The binder covers a patch of β-strands and flanking loops on an archaeal toxin of the PemK/MazF family, part of a type II toxin-antitoxin system. The patch mixes exposed hydrophobic side chains with positively charged ones.

Target sequence: MGVFKEGDIVIGKVSFADSHIFKIRPTLIIVERFTSNDFVVLYITKTSYSDEYSIPIYANDIETGHIKYIPSYVRVNKPHILPRNKLYNKVAELKEEKMKQITEVWEKYRE

The binder is a nanobody, numbered sequentially along its chain, and it starts as: QVKLQESGGGLVQPGGSLRLSCASSVPLSSFIYMGWYRQAPGKQRELVAGIDIYGDIDYADSVKGRFTISRDDAKNTVFLQMNSLTTEDTAVYYCNAFNGEDEDADEYWGQGTQVTVSS

Backbone model:
Amino acid sequence: MGVFKEGDIVIGKVSFADSHIFKIRPTLIIVERFTSNDFVVLYITKTSYSDEYSIPIYANDIETGHIKYIPSYVRVNKPHILPRNKLYNKVAELKEEKMKQITEVWEKYRE
Amino acid sequence: QVKLQESGGGLVQPGGSLRLSCASSVPLSSFIYMGWYRQAPGKQRELVAGIDIYGDIDYADSVKGRFTISRDDAKNTVFLQMNSLTTEDTAVYYCNAFNGEDEDADEYWGQGTQVTVSS
Repeated sequence: MGVFKEGDIVIGKVSFADSHIFKIRPTLIIVERFTSNDFVVLYITKTSYSDEYSIPIYANDIETGHIKYIPSYVRVNKPHILPRNKLYNKVAELKEEKMKQITEVWEKYRE
Repeated sequence: QVKLQESGGGLVQPGGSLRLSCASSVPLSSFIYMGWYRQAPGKQRELVAGIDIYGDIDYADSVKGRFTISRDDAKNTVFLQMNSLTTEDTAVYYCNAFNGEDEDADEYWGQGTQVTVSS
């Protein structure tokens, strides 16, 4: 198992509570929660939504690695909590400046 | 091109056993999650069993204790051992796998194999 941190884009298994329905998709780690030993992640999608919740990721926003679709979109209104064993391959890492942008927008919509 | 091919389906009496196989055209290490779904007439496709790259296994509640998923990396094959079959297990069984790069573009399905449990 690899070590994951905030700013990593990691393939995750996102389940709906108490069901066998899940999606396996790229996710952005926005918070590592040390006390509960899990991560808060945001969905990444290739679909462009015309709303205030989508932040595009361009090639210049990536520090290391690669994502399949450029641009892809982080959905700041789609947080999930995932334990480490639901995170698989790290595929990319965002630049620090991009992470600041995303985190600031996400903080506005936290409730 | 990734191809998944199921085999091992057929007609079996209640209480019987079958072993399904899913052969992959690429190494199983190419996938982060693979498994079996089934669809009975007039019902939604449902997960039966799955295994991830960590070896963690999901089973549907209705098959726990009767079905076993396993993999043979050397043969690029995933198996579903089905024991104590009932008529409720009658369905088309599909092999499924994810390589995990994109939620829709990186999902692969086999064509399905029919399992019929009948007296």

Initially, CDR1 lies on the target's Ile11, Phe22, Ile24 and Tyr88. CDR2 surrounds Tyr88 and reaches Lys13, while CDR3 meets Ile24, Arg25, Lys68 and Tyr69. All structures and binding outcomes here are computational estimates, and none has been measured. Each mutant is compared with the parent, the best design so far.

## Mutant 1: Y54L

What is modeled here is Y54L, and it appears to impair binding severely. The parent's Tyr54, in CDR2, packs against the target's Met1, Asn85 and Tyr88, and hydrogen-bonds to Arg84 and the Leu87 backbone. Leucine has neither ring nor hydroxyl, which may be why no reliable pose emerges.

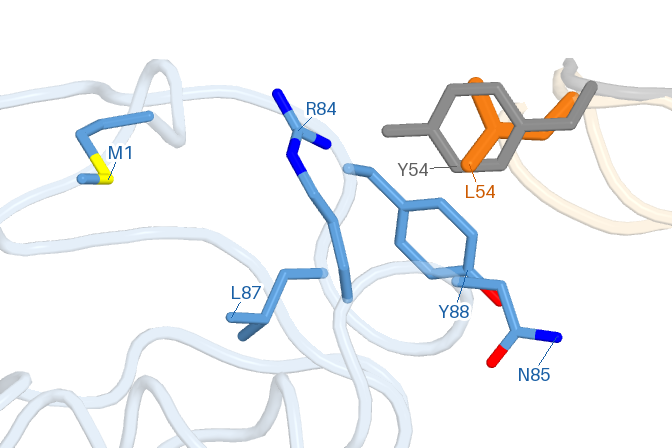
Y54L near the target's Arg84, Leu87 and Tyr88, with the old side chain gray, the new one orange and target residues blue. Each close-up shows one of several predicted models, with close polar atoms joined by dashes; the discussion ignores those that don't recur across predictions.

## Mutant 2: I32Y

With I32Y, the binder is expected to bind far less tightly. Ile32 of CDR1 rests against the target's Ile11 and Tyr88. The mutant cannot be placed with confidence, and a bulky ring may simply overfill this space.

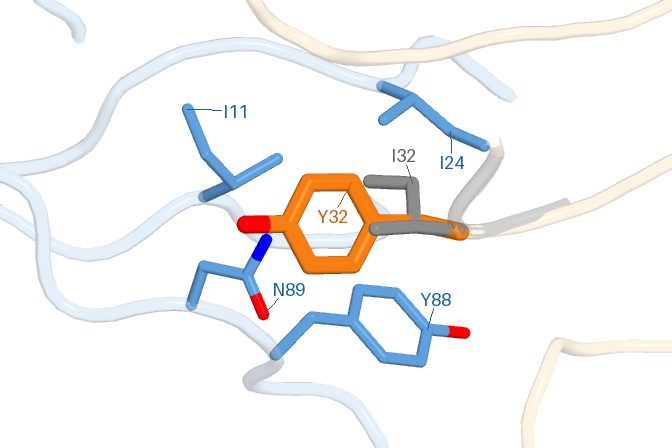
I32Y laid onto the parent's pose, near the target's Ile11 and Tyr88.

## Mutant 3: Y33F, Y59L, G100I

Note on Y33F, Y59L and G100I: predicted binding goes down. The binder's Tyr33 lies on the target's Phe22 and Ile24, while Tyr59 grazes His20 and Gly100 grazes Ile11. With three swaps and an uncertain pose, we cannot assign the loss.

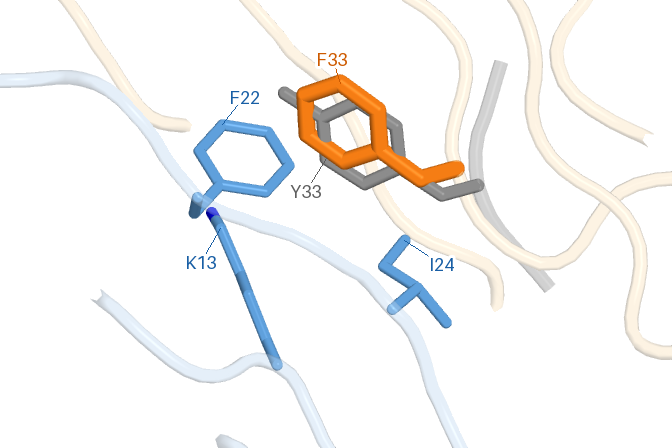
Y33F beside the target's Lys13, Phe22 and Ile24.

## Mutant 4: D52S

Our model suggests that D52S greatly hinders recognition of the target. Asp52 of CDR2 both hydrogen-bonds to and packs against the target's Tyr88. No dependable pose results, perhaps because the shorter, uncharged serine cannot take over from the carboxylate.

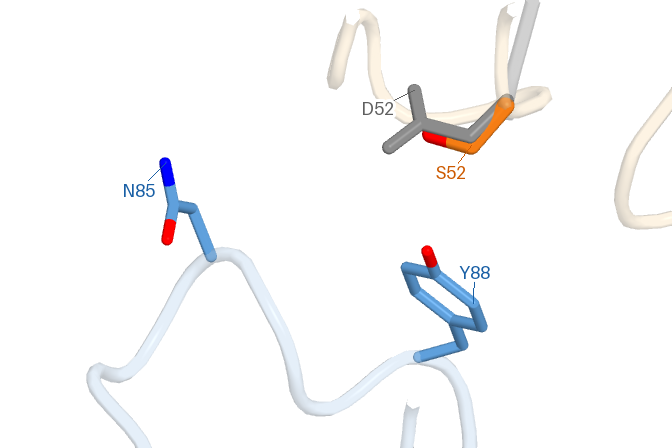
D52S beside the target's Asn85 and Tyr88.

## Mutant 5: D56F

Modeling D56F points to sharply impaired binding. Asp56 of CDR2 only brushes the target's Asn85, and the mutant's placement is unresolved, so contacts explain little. A large hydrophobic ring may suit this polar edge poorly.

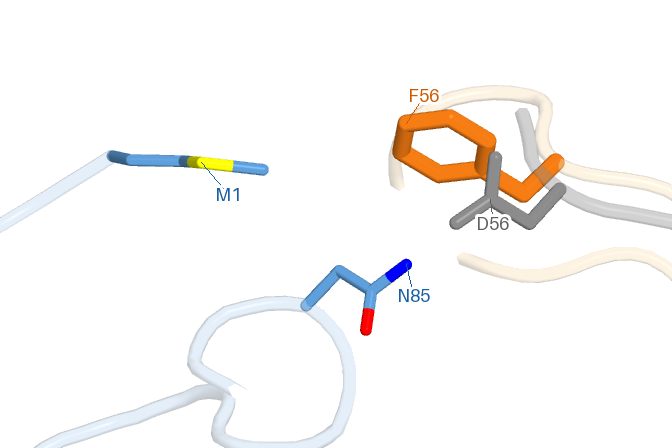
D56F laid onto the parent's pose, near the target's Met1 and Asn85.

## Mutant 6: Y33S

With Y33S, the binder is expected to bind much less tightly. Serine is probably too small to cover the target's Phe22 and Ile24 as the CDR1 tyrosine does, and no convincing complex forms in the model.

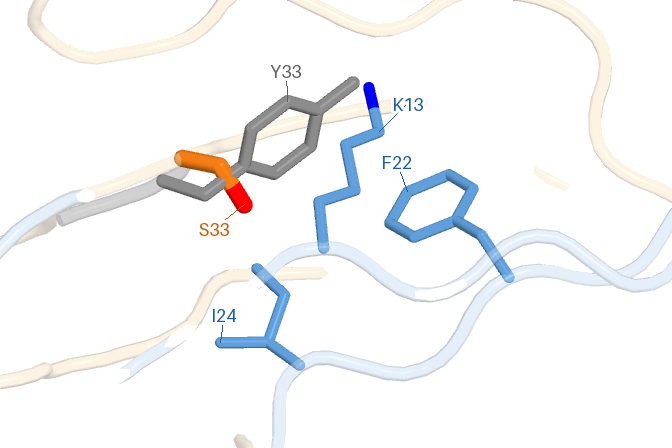
Y33S beside the target's Phe22 and Ile24.

## Mutant 7: Y54F, F98L

Note on Y54F with F98L: computed binding goes down. The binder's Phe54 still packs against the target's Asn85 and Tyr88, but loses Met1 and the hydrogen bonds to Arg84 and Leu87. Leu98 in CDR3 keeps its contact with the target's Ile24, and framework Leu47 gains one with Phe22. The missing hydroxyl is the likeliest cause, although it is not tested alone.

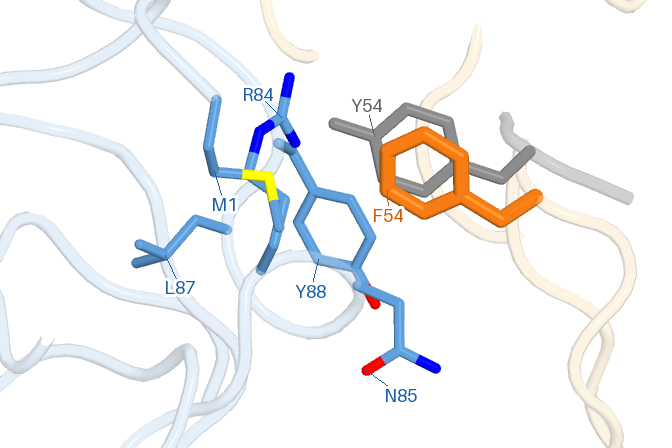
Y54F among the target's Met1, Arg84, Asn85, Leu87 and Tyr88.

## Mutant 8: Y54D, D56P, E103D

Our model suggests that Y54D, D56P and E103D together badly hinder recognition, leaving no trustworthy pose. The binder loses its ring at 54, gains a rigid proline in CDR2, and shortens the CDR3 side chain that forms a salt bridge with the target's Arg25. Any of these could contribute.

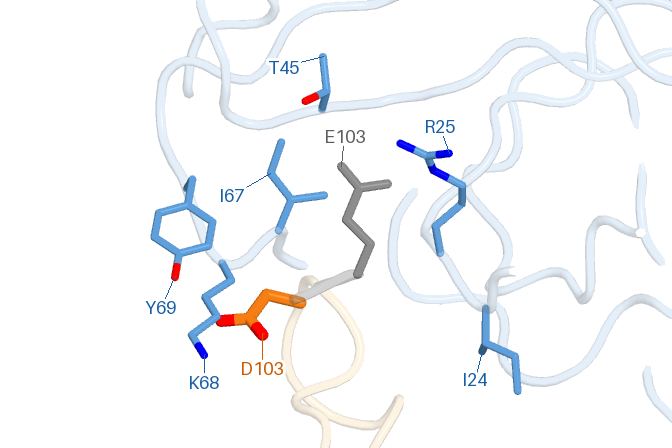
E103D laid onto the parent's pose, near the target's Arg25, Lys68 and Tyr69.

## Mutant 9: D58F, D106F

The modeled pair D58F and D106F appears to impair binding heavily. In the parent, Asp58 of CDR2 forms a salt bridge with the target's Lys13, and Asp106 of CDR3 with Lys68. Phenylalanine can make neither, which plausibly explains why the binder finds no settled position.

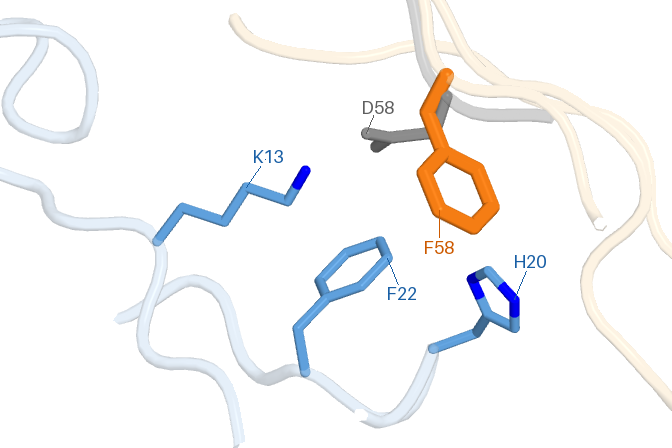
D58F laid onto the parent's pose, near the target's Lys13, His20 and Phe22.

## Mutant 10: I32P, D52Y, D104P

With I32P, D52Y and D104P, far weaker binding is expected. The first two alter binder residues that hold the target's Tyr88, while Asp104 only skims the target's Lys46. The prolines also restrict the loop backbones. The pose is unreliable, and these effects cannot be separated.

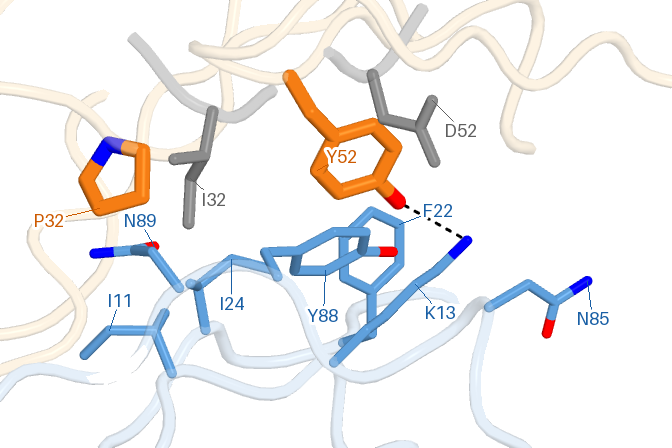
D52Y and I32P near the target's Ile11, Asn85 and Tyr88.

## Mutant 11: D58E

Note on D58E: predicted binding stays about level. Glutamate keeps the salt bridge to the target's Lys13, suggesting that charge matters more here than length. In CDR3, Asp102 gains a salt bridge to the target's Lys68, and Glu103 and Asp104 gain hydrogen bonds to the Lys46 backbone and Tyr69, without net benefit. The starting design remains the parent.

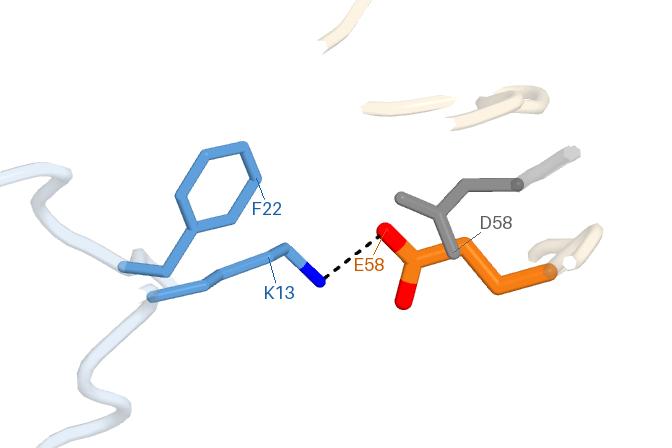
D58E beside the target's Lys13 and Phe22.

## Mutant 12: D56S, G100V, D102N

Our model suggests that D56S, G100V and D102N enhance recognition. Where glycine hardly reached the target's Ile11, the binder's Val100 packs against Ile11 and Asn89, and Ala105 newly meets Ile24. Ser56 brushes the target's Lys86 instead of Asn85, and Asn102 gives up Tyr69 for a slight touch on Lys68. Better hydrophobic coverage is a plausible reason, though no swap is isolated. This mutant becomes the parent.

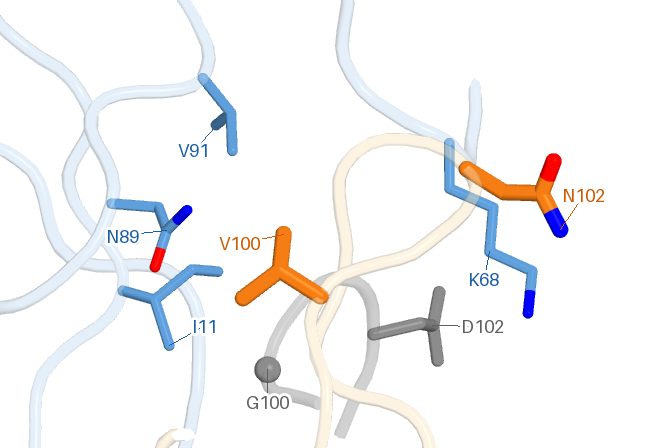
G100V and D102N near the target's Ile11, Lys68 and Asn89, with the old binder laid onto the new pose.

## Mutant 13: Y54K, S56N, D58T

In the model, Y54K, S56N and D58T appear to impair binding drastically, and the pose becomes uncertain. The binder's Lys54 replaces a ring with positive charge near the target's Arg84, and Thr58 cannot form a salt bridge with Lys13. Either could be costly, while Asn56 replaces only a marginal contact.

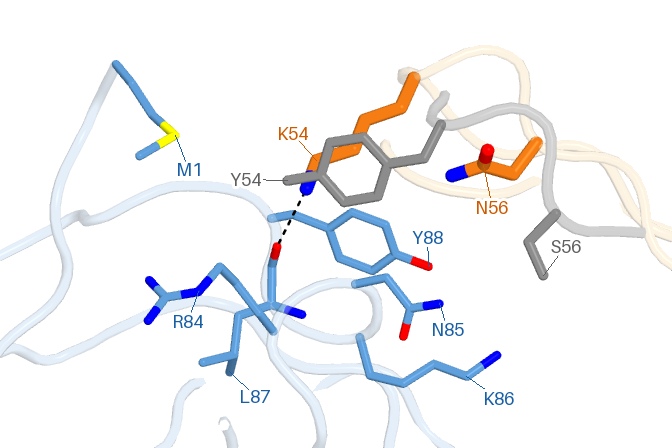
Y54K and S56N near the target's Arg84, Lys86 and Tyr88.

## Mutant 14: F98T, D106E

With F98T and D106E, the binder is expected to bind more tightly. Its Thr98 still packs against the target's Ile24, and Glu106 keeps the salt bridge to Lys68. The partners are unchanged, so contacts do not explain the gain. Both swaps pass into the new parent.

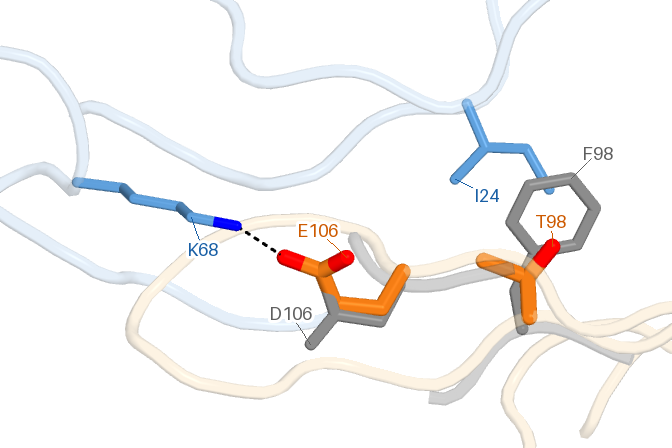
F98T and D106E beside the target's Ile24 and Lys68.

## Mutant 15: E103G

Note on E103G: predicted binding goes up. In this parent, Glu103 lies against the target's His66 and Val91, without its original salt bridge to Arg25. Glycine only skims these and the target's Pro26, Ile67 and Lys68. Meanwhile, the binder's Asn102 gains a hydrogen bond to His66, and Tyr54 regains contact with Met1. Removing an unpaired charge and adding flexibility may let CDR3 settle closer. This mutant becomes the parent.

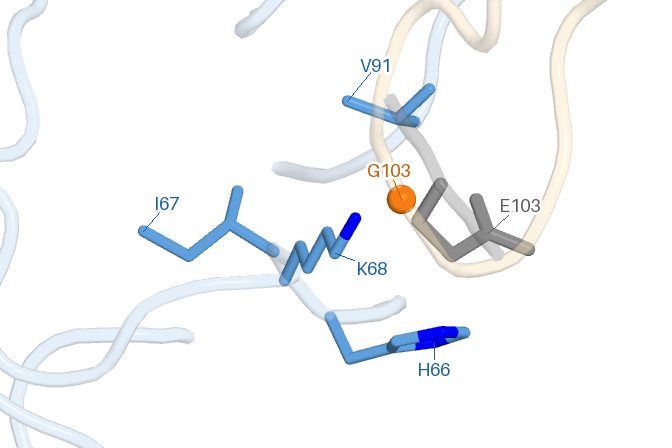
E103G near the target's His66, Ile67, Lys68 and Val91.

## Mutant 16: Y54I, Y59H, D104V

Our model suggests that Y54I, Y59H and D104V strongly hinder recognition, with no credible pose. Isoleucine cannot supply Tyr54's hydrogen bonds, echoing the leucine swap. However, the binder's Asp104 now packs against the target's Pro26 and Lys68, and Tyr59 grazes His20, so those swaps may also count.

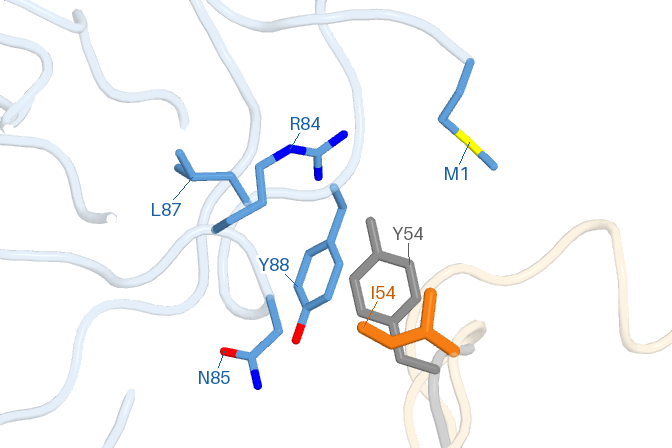
Y54I among the target's Arg84, Asn85, Leu87 and Tyr88.

## What the predictions favor

The best design is mutant 15, carrying D56S, F98T, G100V, D102N, E103G and D106E. Its modeled interface is confident, and its predicted binding is far better than the starting design's.

Final sequence: QVKLQESGGGLVQPGGSLRLSCASSVPLSSFIYMGWYRQAPGKQRELVAGIDIYGSIDYADSVKGRFTISRDDAKNTVFLQMNSLTTEDTAVYYCNATNVENGDAEEYWGQGTQVTVSS

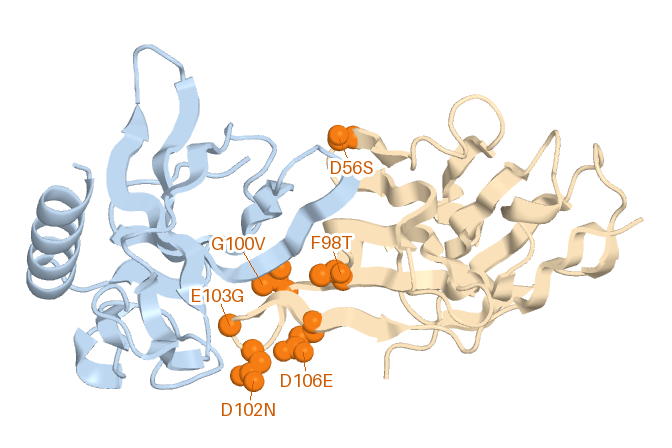
The final complex, with the target pale blue, the binder pale orange and side chains changed from the start as orange spheres.

The predictions favor a binder that surrounds the target's Tyr88, using compact hydrophobic residues at 32 and 53, aspartate at 52 and tyrosine at 54. That tyrosine offers both a ring for packing and hydrogen bonds to the target's Arg84 and Leu87, and every mutant replacing it fares worse.

On the strands, the favored binder covers the target's Phe22 and Ile24 with Tyr33, helped by Leu47 and Ala105, and Ile11 with Val100. It keeps acidic residues at 58 and 106 for the target's Lys13 and Lys68. Near the target's His66, it pairs a hydrogen-bonding Asn102 with a minimal Gly103.

The predictions argue against large aromatics at binder positions 32 and 56, shrinking 33 or 52 to serine, and giving up the salt bridges to the two lysines together.